# A helical minibinder against a C-type lectin domain from Neogobius melanostomus

Target, a C-type lectin domain-containing protein: MAANGPLIVFLCLTGALLTAGDDPLHNGCTMGWSRFGTRCFKFFNSEKTWTMAEESCNNLGGNLASIHSDEENAFINGLINGPAWLGGNDMDQEGVWMWTDGSPWDYTKWWDGEPNNAGGIEHSLMIHAYGPIATSWNDYPSSKKMGYICVTVGIWS

Starting design, a 92-residue minibinder: MSFLEELEQEMDEYIERQRQAGVPEDMLEKLRHYKGLSLSAAEFVLEKFEDENGPGASEEAREKLRRKIRKQLDEVYGQVDELIEEDRRRRQ

Backbone model:
């Protein structure tokens, strides 16, 4: 019996804690998380520095979100209520961007003229929306506080 | 009137025109949400500019930024117009 499988199933079957009204795991994501493909995303309105936001996502079993297509960028736009941290950063080497979740840096949506690394201290990626479908990326100092988006891998098997 | 106040007034006038044109209240609430997002994004970009350039920035640079923000919002509201029209067709 796989350690992860039996524990999850056991909790789902314990009556009053039945998350399978399957609502918490209905689409393979924990309750309150939104599915895109095989991944689960959630926006947190609690304002944190970039590092504290990444730690918060790590405590939930994930990372700050990575984005890999226009469709995923638009999906993320639908989750946010204001500026939000993402997992992108160039802290190890300026100009060399990477995601904290280790996925490929294969897509960008920089606002025109970004990233600009103003003052040599802007090493963290944030996203902002102007309306229903327009979203843009900026680099920003990691010490600033804002909301954030976490990503986890869903349970599909 | 500050730039952000001008944007807000323009957005309020847009929403009122849509209300007078018969746009349903649930769509109007979406428009108010989009207004909030747009103003928040504009404020962020203005604040980032001030953090990066400080009081020494020229008025020309500030005006260029304002035009860039307006250009972005014009594109957004063209798309909002399309969403309103699509919603109208779905309700018929």
């Amino acid at each position: 019996m796989a350690a992860n499988g039996p524990l999850i199933v056991f909790l789902c079957l314990t009556g009053a804690l039945l998350t399978a009204g399957d609502d918490p795991l209905h689409n393979g994501c924990t309750m309150g998380w939104s599915r895109f493909g095989t991944r689960c995303f959630k926006f947190f309105n609690s304002e944190k520095t970039w590092t504290m936001a990444e730690e918060s996502c790590n405590n939930l079993g994930g990372n700050l979100a990575s984005i890999h297509s226009d469709e995923e960028n638009a999906f993320i736009n639908g989750l946010i209520n204001g500026p939000a941290w993402l997992g992108g950063n160039d802290m190890d080497q300026e100009g060399v961007w990477m995601w904290t979740d280790g996925s490929p840096w294969d897509y960008t949506k920089w606002w025109d003229g970004e990233p600009n690394n103003a003052g040599g201290i802007e090493h963290s990626l944030m996203i902002h929306a102007y309306g229903p479908i327009a979203t843009s990326w900026n680099d920003y100092p990691s010490s600033k506080k804002m909301g954030y988006i976490c990503v986890t891998v869903g349970i599909w098997s | 009137m500050s730039f952000l106040e001008e944007l807000e007034q323009e957005m309020d006038e847009y929403i009122e025109r849509q209300r007078q044109a018969g746009v349903p209240e649930d769509m109007l609430e979406k428009l108010r949400h989009y207004k909030g997002l747009s103003l928040s994004a504009a404020e962020f970009v203005l604040e980032k500019f001030e953090d990066e350039n400080g009081p020494g920035a020229s008025e020309e640079a500030r005006e260029k930024l304002r035009r860039k923000i307006r250009k972005q919002l014009d594109e957004v509201y063209g798309q909002v117009d399309e969403l309103i029209e699509e919603d109208r067709r779905r309700r018929q």

The site combines target strands, which carry Met126, His128, Ser136, Asn138 and Tyr140, with several loops. One loop presents Trp111 and Asp112, followed by Glu114, Asn116 and Ala118. Another runs from Tyr130 to Ala134. The binder meets this surface with its second and third helices.

All structures and binding changes here are computational predictions, with no laboratory measurement behind them. Each candidate is built on the best design so far, called the template, and compared with it.

## Across the site, from Tyr130 to Asn116

What does p.Ala41Leu/p.Glu52Arg do to the starting design? Both positions lie on helix 2, where Ala41 rests against the target's His128 and Tyr130. Glu52 hydrogen-bonds to target Asn116 and touches Ala118, close to the like charge of Glu122. The result is a large predicted loss, and the template stays. The candidate has no reliable docked position, so its contacts cannot be read. Arginine might seem a good partner for Glu122, but it cannot accept a hydrogen bond as glutamate can. Either mutation could be responsible.

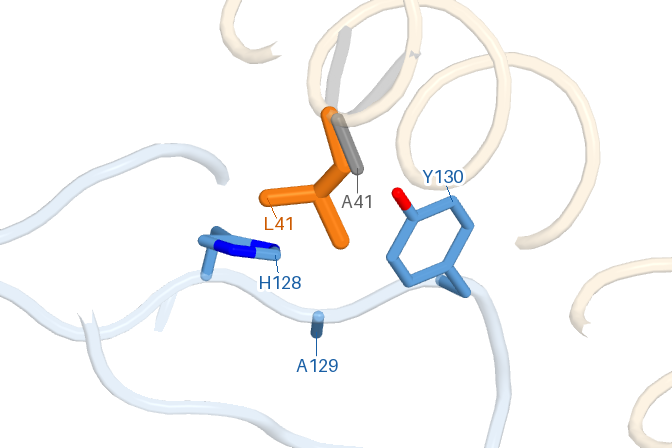
The p.Ala41Leu variant is laid onto the template's pose near target His128, Ala129 and Tyr130, with the old side chain gray, the new one orange and target residues blue. Each close-up shows one of several predicted models, with close polar atoms joined by dashes; the text goes by what most predictions agree on, which may be fewer bonds.

How does p.Ala41Ile/p.Gln72Arg fare? It again replaces the alanine beside target His128 and Tyr130, along with a helix 3 glutamine that also touches Tyr130. Predicted affinity decreases sharply, and neither mutation is kept. The binder's placement is uncertain. Isoleucine branches close to the backbone and arginine adds length and charge, so either might sit awkwardly around the tyrosine.

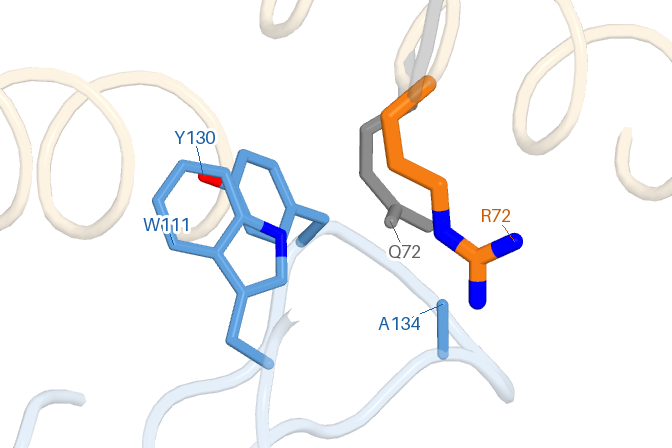
The p.Gln72Arg variant is laid onto the template's pose near target Trp111, Tyr130 and Ala134.

What happens with p.Glu52Tyr alone? It removes the glutamate that meets target Asn116 and Ala118, and with it the negative charge near Glu122. This is predicted to impair binding severely, so Glu52 remains. No dependable complex emerges, but here the effect belongs to a single position. The glutamate's hydrogen bond and fit probably outweigh any repulsion from Glu122.

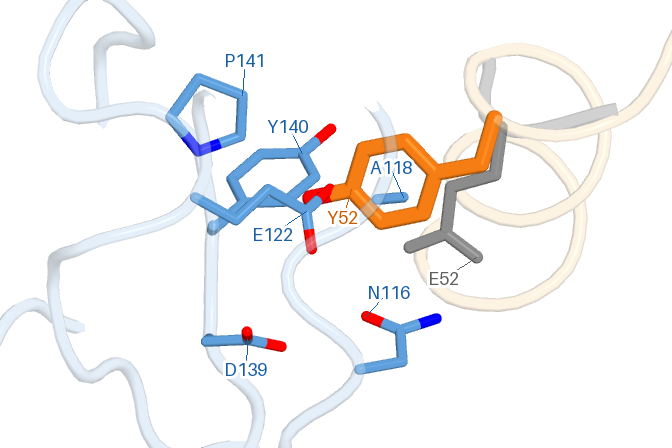
The p.Glu52Tyr variant is laid onto the template's pose among target Asn116, Ala118, Glu122 and Tyr140.

## The Gly131–Ile133 loop and the flanks of the site

Is p.Gln79Phe a help or a hindrance? Gln79, on helix 3, lies against the target's Ile133. The mutation is expected to hurt and is set aside. Its modelled position is too uncertain to show why. An isoleucine neighbor suggests a hydrophobic partner, but loops also expose polar backbone groups, to which a phenyl ring offers no conventional hydrogen bond.

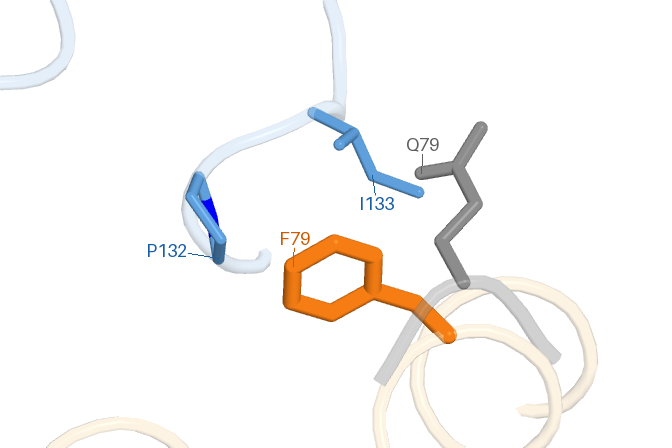
A close-up shows p.Gln79Phe with target Pro132 and Ile133.

What follows from p.Leu37Tyr/p.Glu52Ile? On helix 2, Leu37 touches target Asn81, while Glu52 makes its hydrogen bond to Asn116. The pair brings a large predicted loss and leaves the template unchanged. There is no trustworthy pose to inspect. Isoleucine cannot replace that hydrogen bond, which fits the earlier result at position 52, although Tyr37 may contribute too.

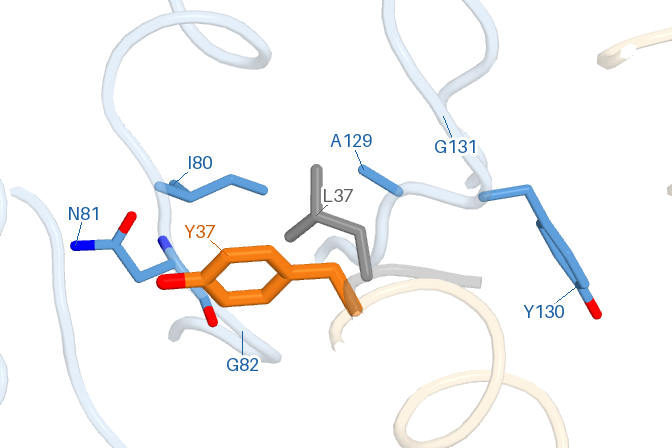
The p.Leu37Tyr variant is laid onto the template's pose near target Ile80, Asn81 and Tyr130.

And p.Glu52Asn/p.Gln72Phe? This exchanges the binder's partner for Asn116 and the glutamine lying on Tyr130. Binding is predicted to suffer badly, and the candidate is dropped. It finds no convincing placement on the target. Asparagine is polar but may be too short to stand in for glutamate, and phenylalanine may crowd Tyr130. The two effects cannot be separated.

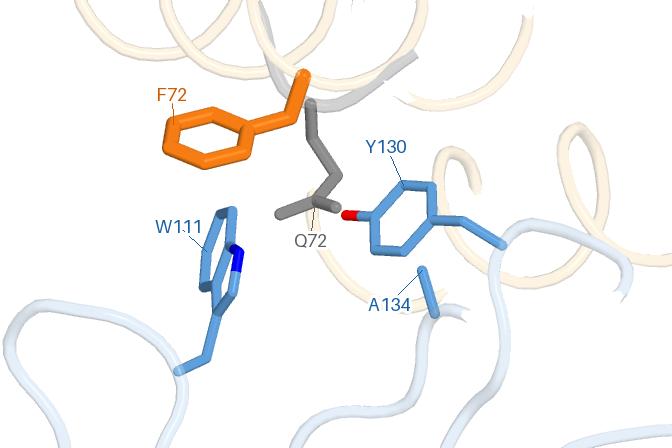
The p.Gln72Phe variant is laid onto the template's pose near target Trp111, Tyr130 and Ala134.

Where does p.Tyr34Pro/p.Val76Ile lead? Tyr34 of helix 2 covers target Gly131 and Pro132, and Val76 of helix 3 touches Tyr130. Predicted affinity decreases, so both original residues stay. The docking is unresolved. Proline removes an aromatic surface and lacks the backbone NH that a helix uses, making it the likelier cause, but the isoleucine is not tested separately.

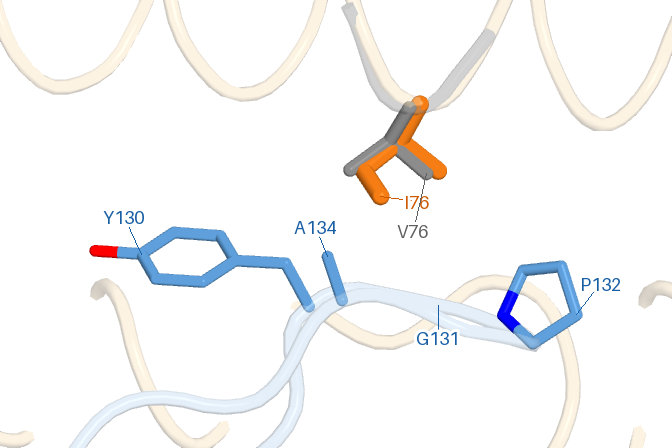
The p.Val76Ile variant is laid onto the template's pose beside target Tyr130, Gly131, Pro132 and Ala134.

## From Trp111 across the strands to Ala134

What is the effect of p.Val45Gln/p.Gln79Glu? Val45 on helix 2 sits against target Trp111, and Gln79 touches Ile133. The answer is a predicted gain, and this candidate becomes the template. Gln45 keeps the tryptophan contact. Glu79 lies along Pro132, Ile133 and Ala134 and hydrogen-bonds to the backbone of the latter two, while binder Val76 now reaches Gly131. A carboxylate suits exposed backbone NH groups, so a better grip on the loop is a plausible explanation, though Gln45 may share the credit.

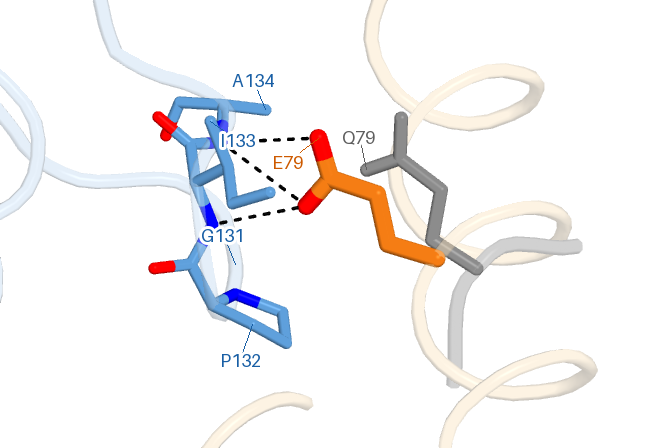
A close-up shows p.Gln79Glu with target Gly131, Pro132, Ile133 and Ala134.

How does the template respond to p.Phe44Asp/p.Val80Pro? Phe44 of helix 2 covers the target's Met126, His128, Asn138 and Tyr140, and Val80 of helix 3 touches Pro132. The pair is expected to hurt greatly and is discarded. No credible binding arrangement is found. Aspartate puts a small charged group where a broad ring lay, and proline may distort helix 3. Either could be enough.

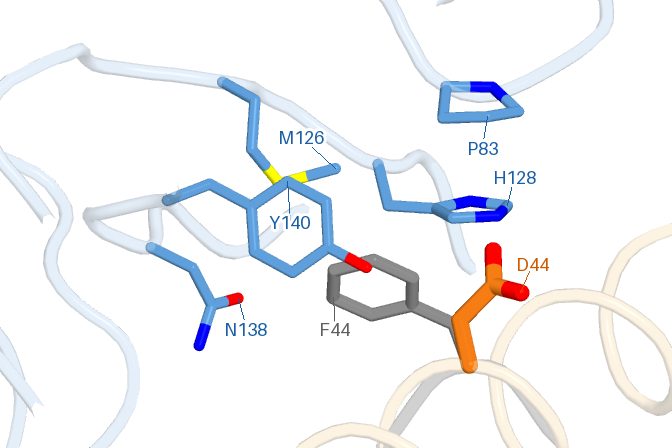
The p.Phe44Asp variant is laid onto the template's pose over target Met126, His128, Asn138 and Tyr140.

What about p.Ser38Phe/p.Gln72Ala? Ser38 on helix 2 hydrogen-bonds to the backbone of target Tyr130, and in the current template Gln72 touches both Tyr130 and Trp111. Together the mutations are predicted to improve binding, and both are carried forward. Phe38 trades the hydrogen bond for packing against Tyr130, Ala72 still touches both aromatic residues, and binder Glu75 gains a hydrogen bond to Tyr130. Adding bulk on one helix and removing it from the other may seat the tyrosine better, but neither mutation is isolated.

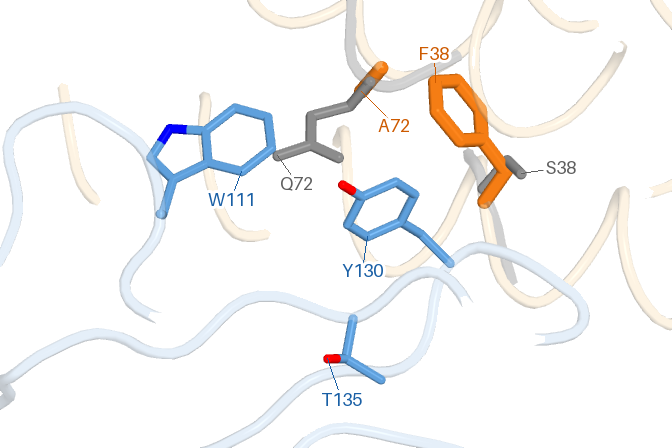
A close-up shows p.Ser38Phe/p.Gln72Ala with target Trp111, Tyr130 and Thr135.

How does p.Phe44Leu/p.Ala72Tyr compare? It changes the ring over target Met126, His128, Asn138 and Tyr140, and the alanine next to Trp111 and Tyr130. Predicted affinity falls steeply, and the template stands. Without a reliable pose, the reasons are inferences. Leucine covers less surface than phenylalanine, and tyrosine may overfill position 72, where arginine and phenylalanine also accompany predicted losses.

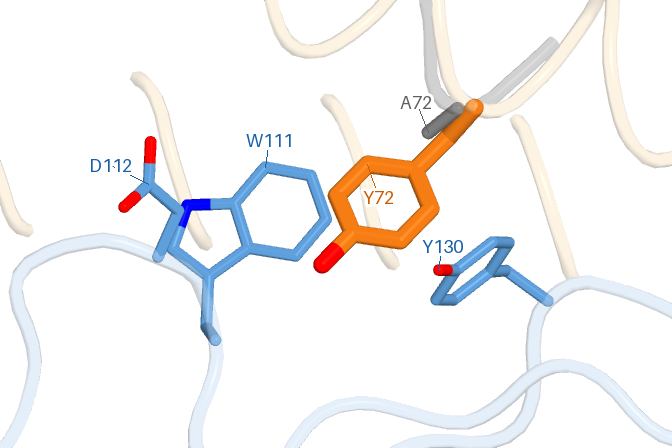
The p.Ala72Tyr variant is laid onto the template's pose near target Trp111, Asp112 and Tyr130.

What comes of p.Lys68Arg/p.Glu79Arg on helix 3? Lys68 lies against target Trp111 and Asp112 and hydrogen-bonds to the Asp112 backbone, while Glu79 holds the backbone of Ile133 and Ala134. A large predicted loss follows, and neither arginine is retained. The binder cannot be placed with confidence. Reversing the charge at 79 replaces a hydrogen-bond acceptor with a donor, which probably suits the loop poorly. The more conservative mutation at 68 could also matter.

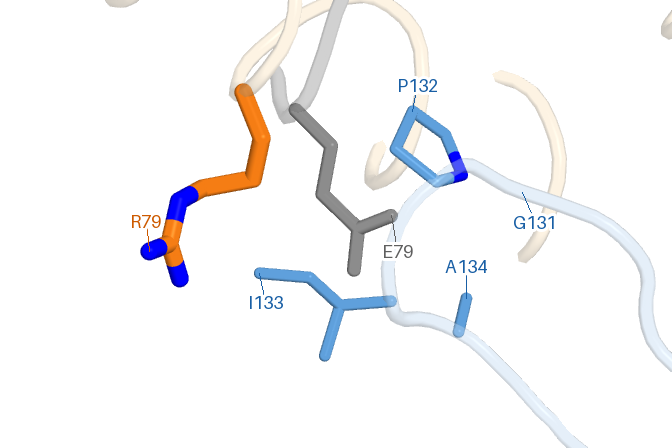
The p.Glu79Arg variant is laid onto the template's pose beside target Gly131, Pro132, Ile133 and Ala134.

## Helix 2 opposite His128 and Asn81

What does p.Ala41Phe do by itself? In this template Ala41 touches target His128 and Tyr130, with a backbone hydrogen bond to His128. The mutation is expected to help, and it enters the template. Phe41 no longer shows that hydrogen bond, but it keeps both neighbors and extends to Trp111 and Ser136. A flat ring probably fills space among these aromatic side chains. The earlier leucine and isoleucine candidates therefore do not show that position 41 must be small: each carries a second mutation and comes from a different template.

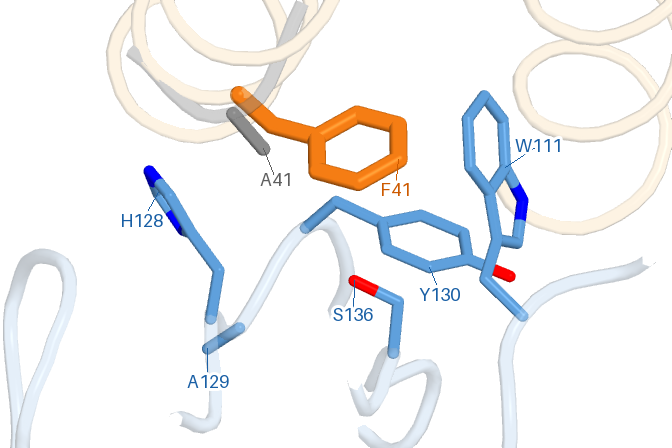
A close-up shows p.Ala41Phe among target Trp111, His128, Tyr130 and Ser136.

And p.Leu37Tyr on its own? Leu37 now touches the target's Asn81, Ala129 and Tyr130. The mutation is predicted to impair binding, so leucine stays. Tyr37 keeps Asn81 and adds a hydrogen bond to the backbone of target Ile80, but loses Ala129 and Tyr130. The new bond apparently does not repay the lost packing.

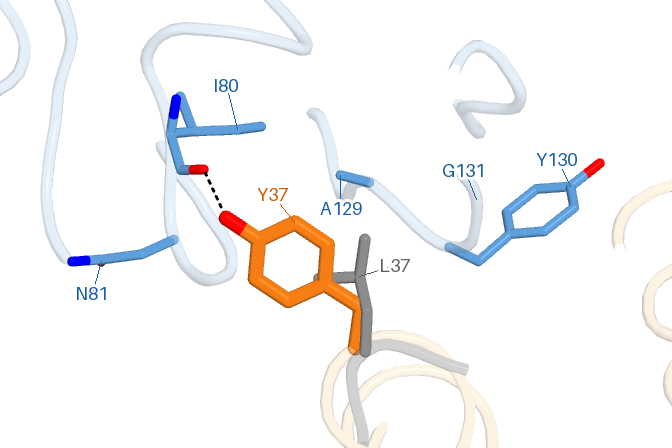
A close-up shows p.Leu37Tyr with target Ile80, Asn81, Ala129 and Tyr130.

Does p.Ser40Gly matter? Ser40, on helix 2, only grazes target His128. Predicted binding is essentially unchanged, and the template keeps its serine. Glycine makes similarly marginal contact, suggesting that this side chain contributes little to the interface.

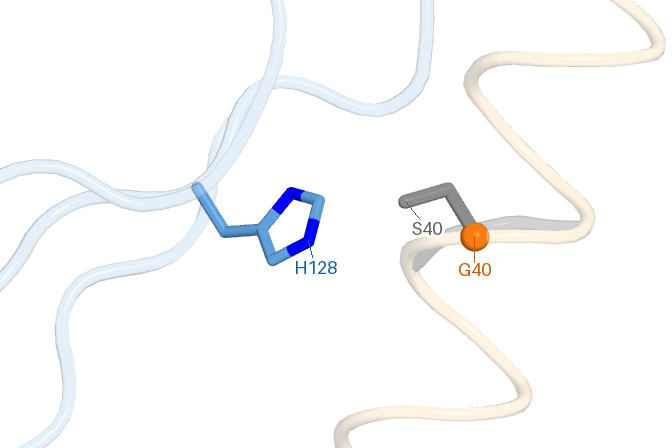
A close-up shows p.Ser40Gly beside target His128.

## The whole interface

The best design carries p.Ser38Phe/p.Ala41Phe/p.Val45Gln/p.Gln72Ala/p.Gln79Glu. Its interface is confidently modelled, and it represents a large predicted gain over the start.

Its sequence: MSFLEELEQEMDEYIERQRQAGVPEDMLEKLRHYKGLFLSFAEFQLEKFEDENGPGASEEAREKLRRKIRKALDEVYGEVDELIEEDRRRRQ

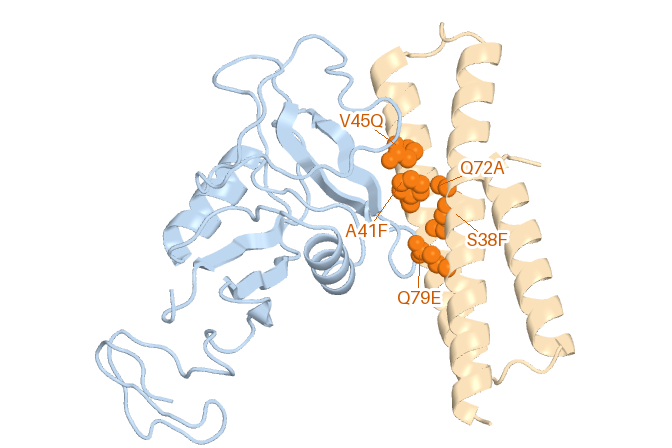
The final complex shows the target in pale blue and the binder in pale orange, with side chains that differ from the start as orange spheres.

The predictions favor aromatic side chains along binder helix 2. Phe41 sits among the target's Trp111, His128 and Tyr130, with direct support from a single mutation. Phe38 meets Tyr130 and Phe44 covers Met126, His128 and Tyr140, though both are tested only in pairs. Leucine is preferred to tyrosine at 37, and a small alanine at 72 appears to suit the space beside Tyr130.

Around this core, the predictions favor glutamates that can accept hydrogen bonds: binder position 52 for target Asn116, and 79 for the backbone of Ile133 and Ala134. In the final model, binder Gln45 also bonds to Asn138, Glu75 to Tyr130 and Lys68 to the Asp112 backbone, while Lys48 forms a salt bridge with Glu114. Hydrophobic binder residues complete the surface, with Leu65 and Ile69 on Trp111, and Tyr34, Val80 and Leu83 on Pro132.

The clearest things to avoid are tyrosine at 37 or 52 and phenylalanine at 79. Paired mutations also argue, less directly, against other replacements of Glu52, arginine at 79, bulky residues at 72, smaller residues at 44 and prolines in the contacting helices.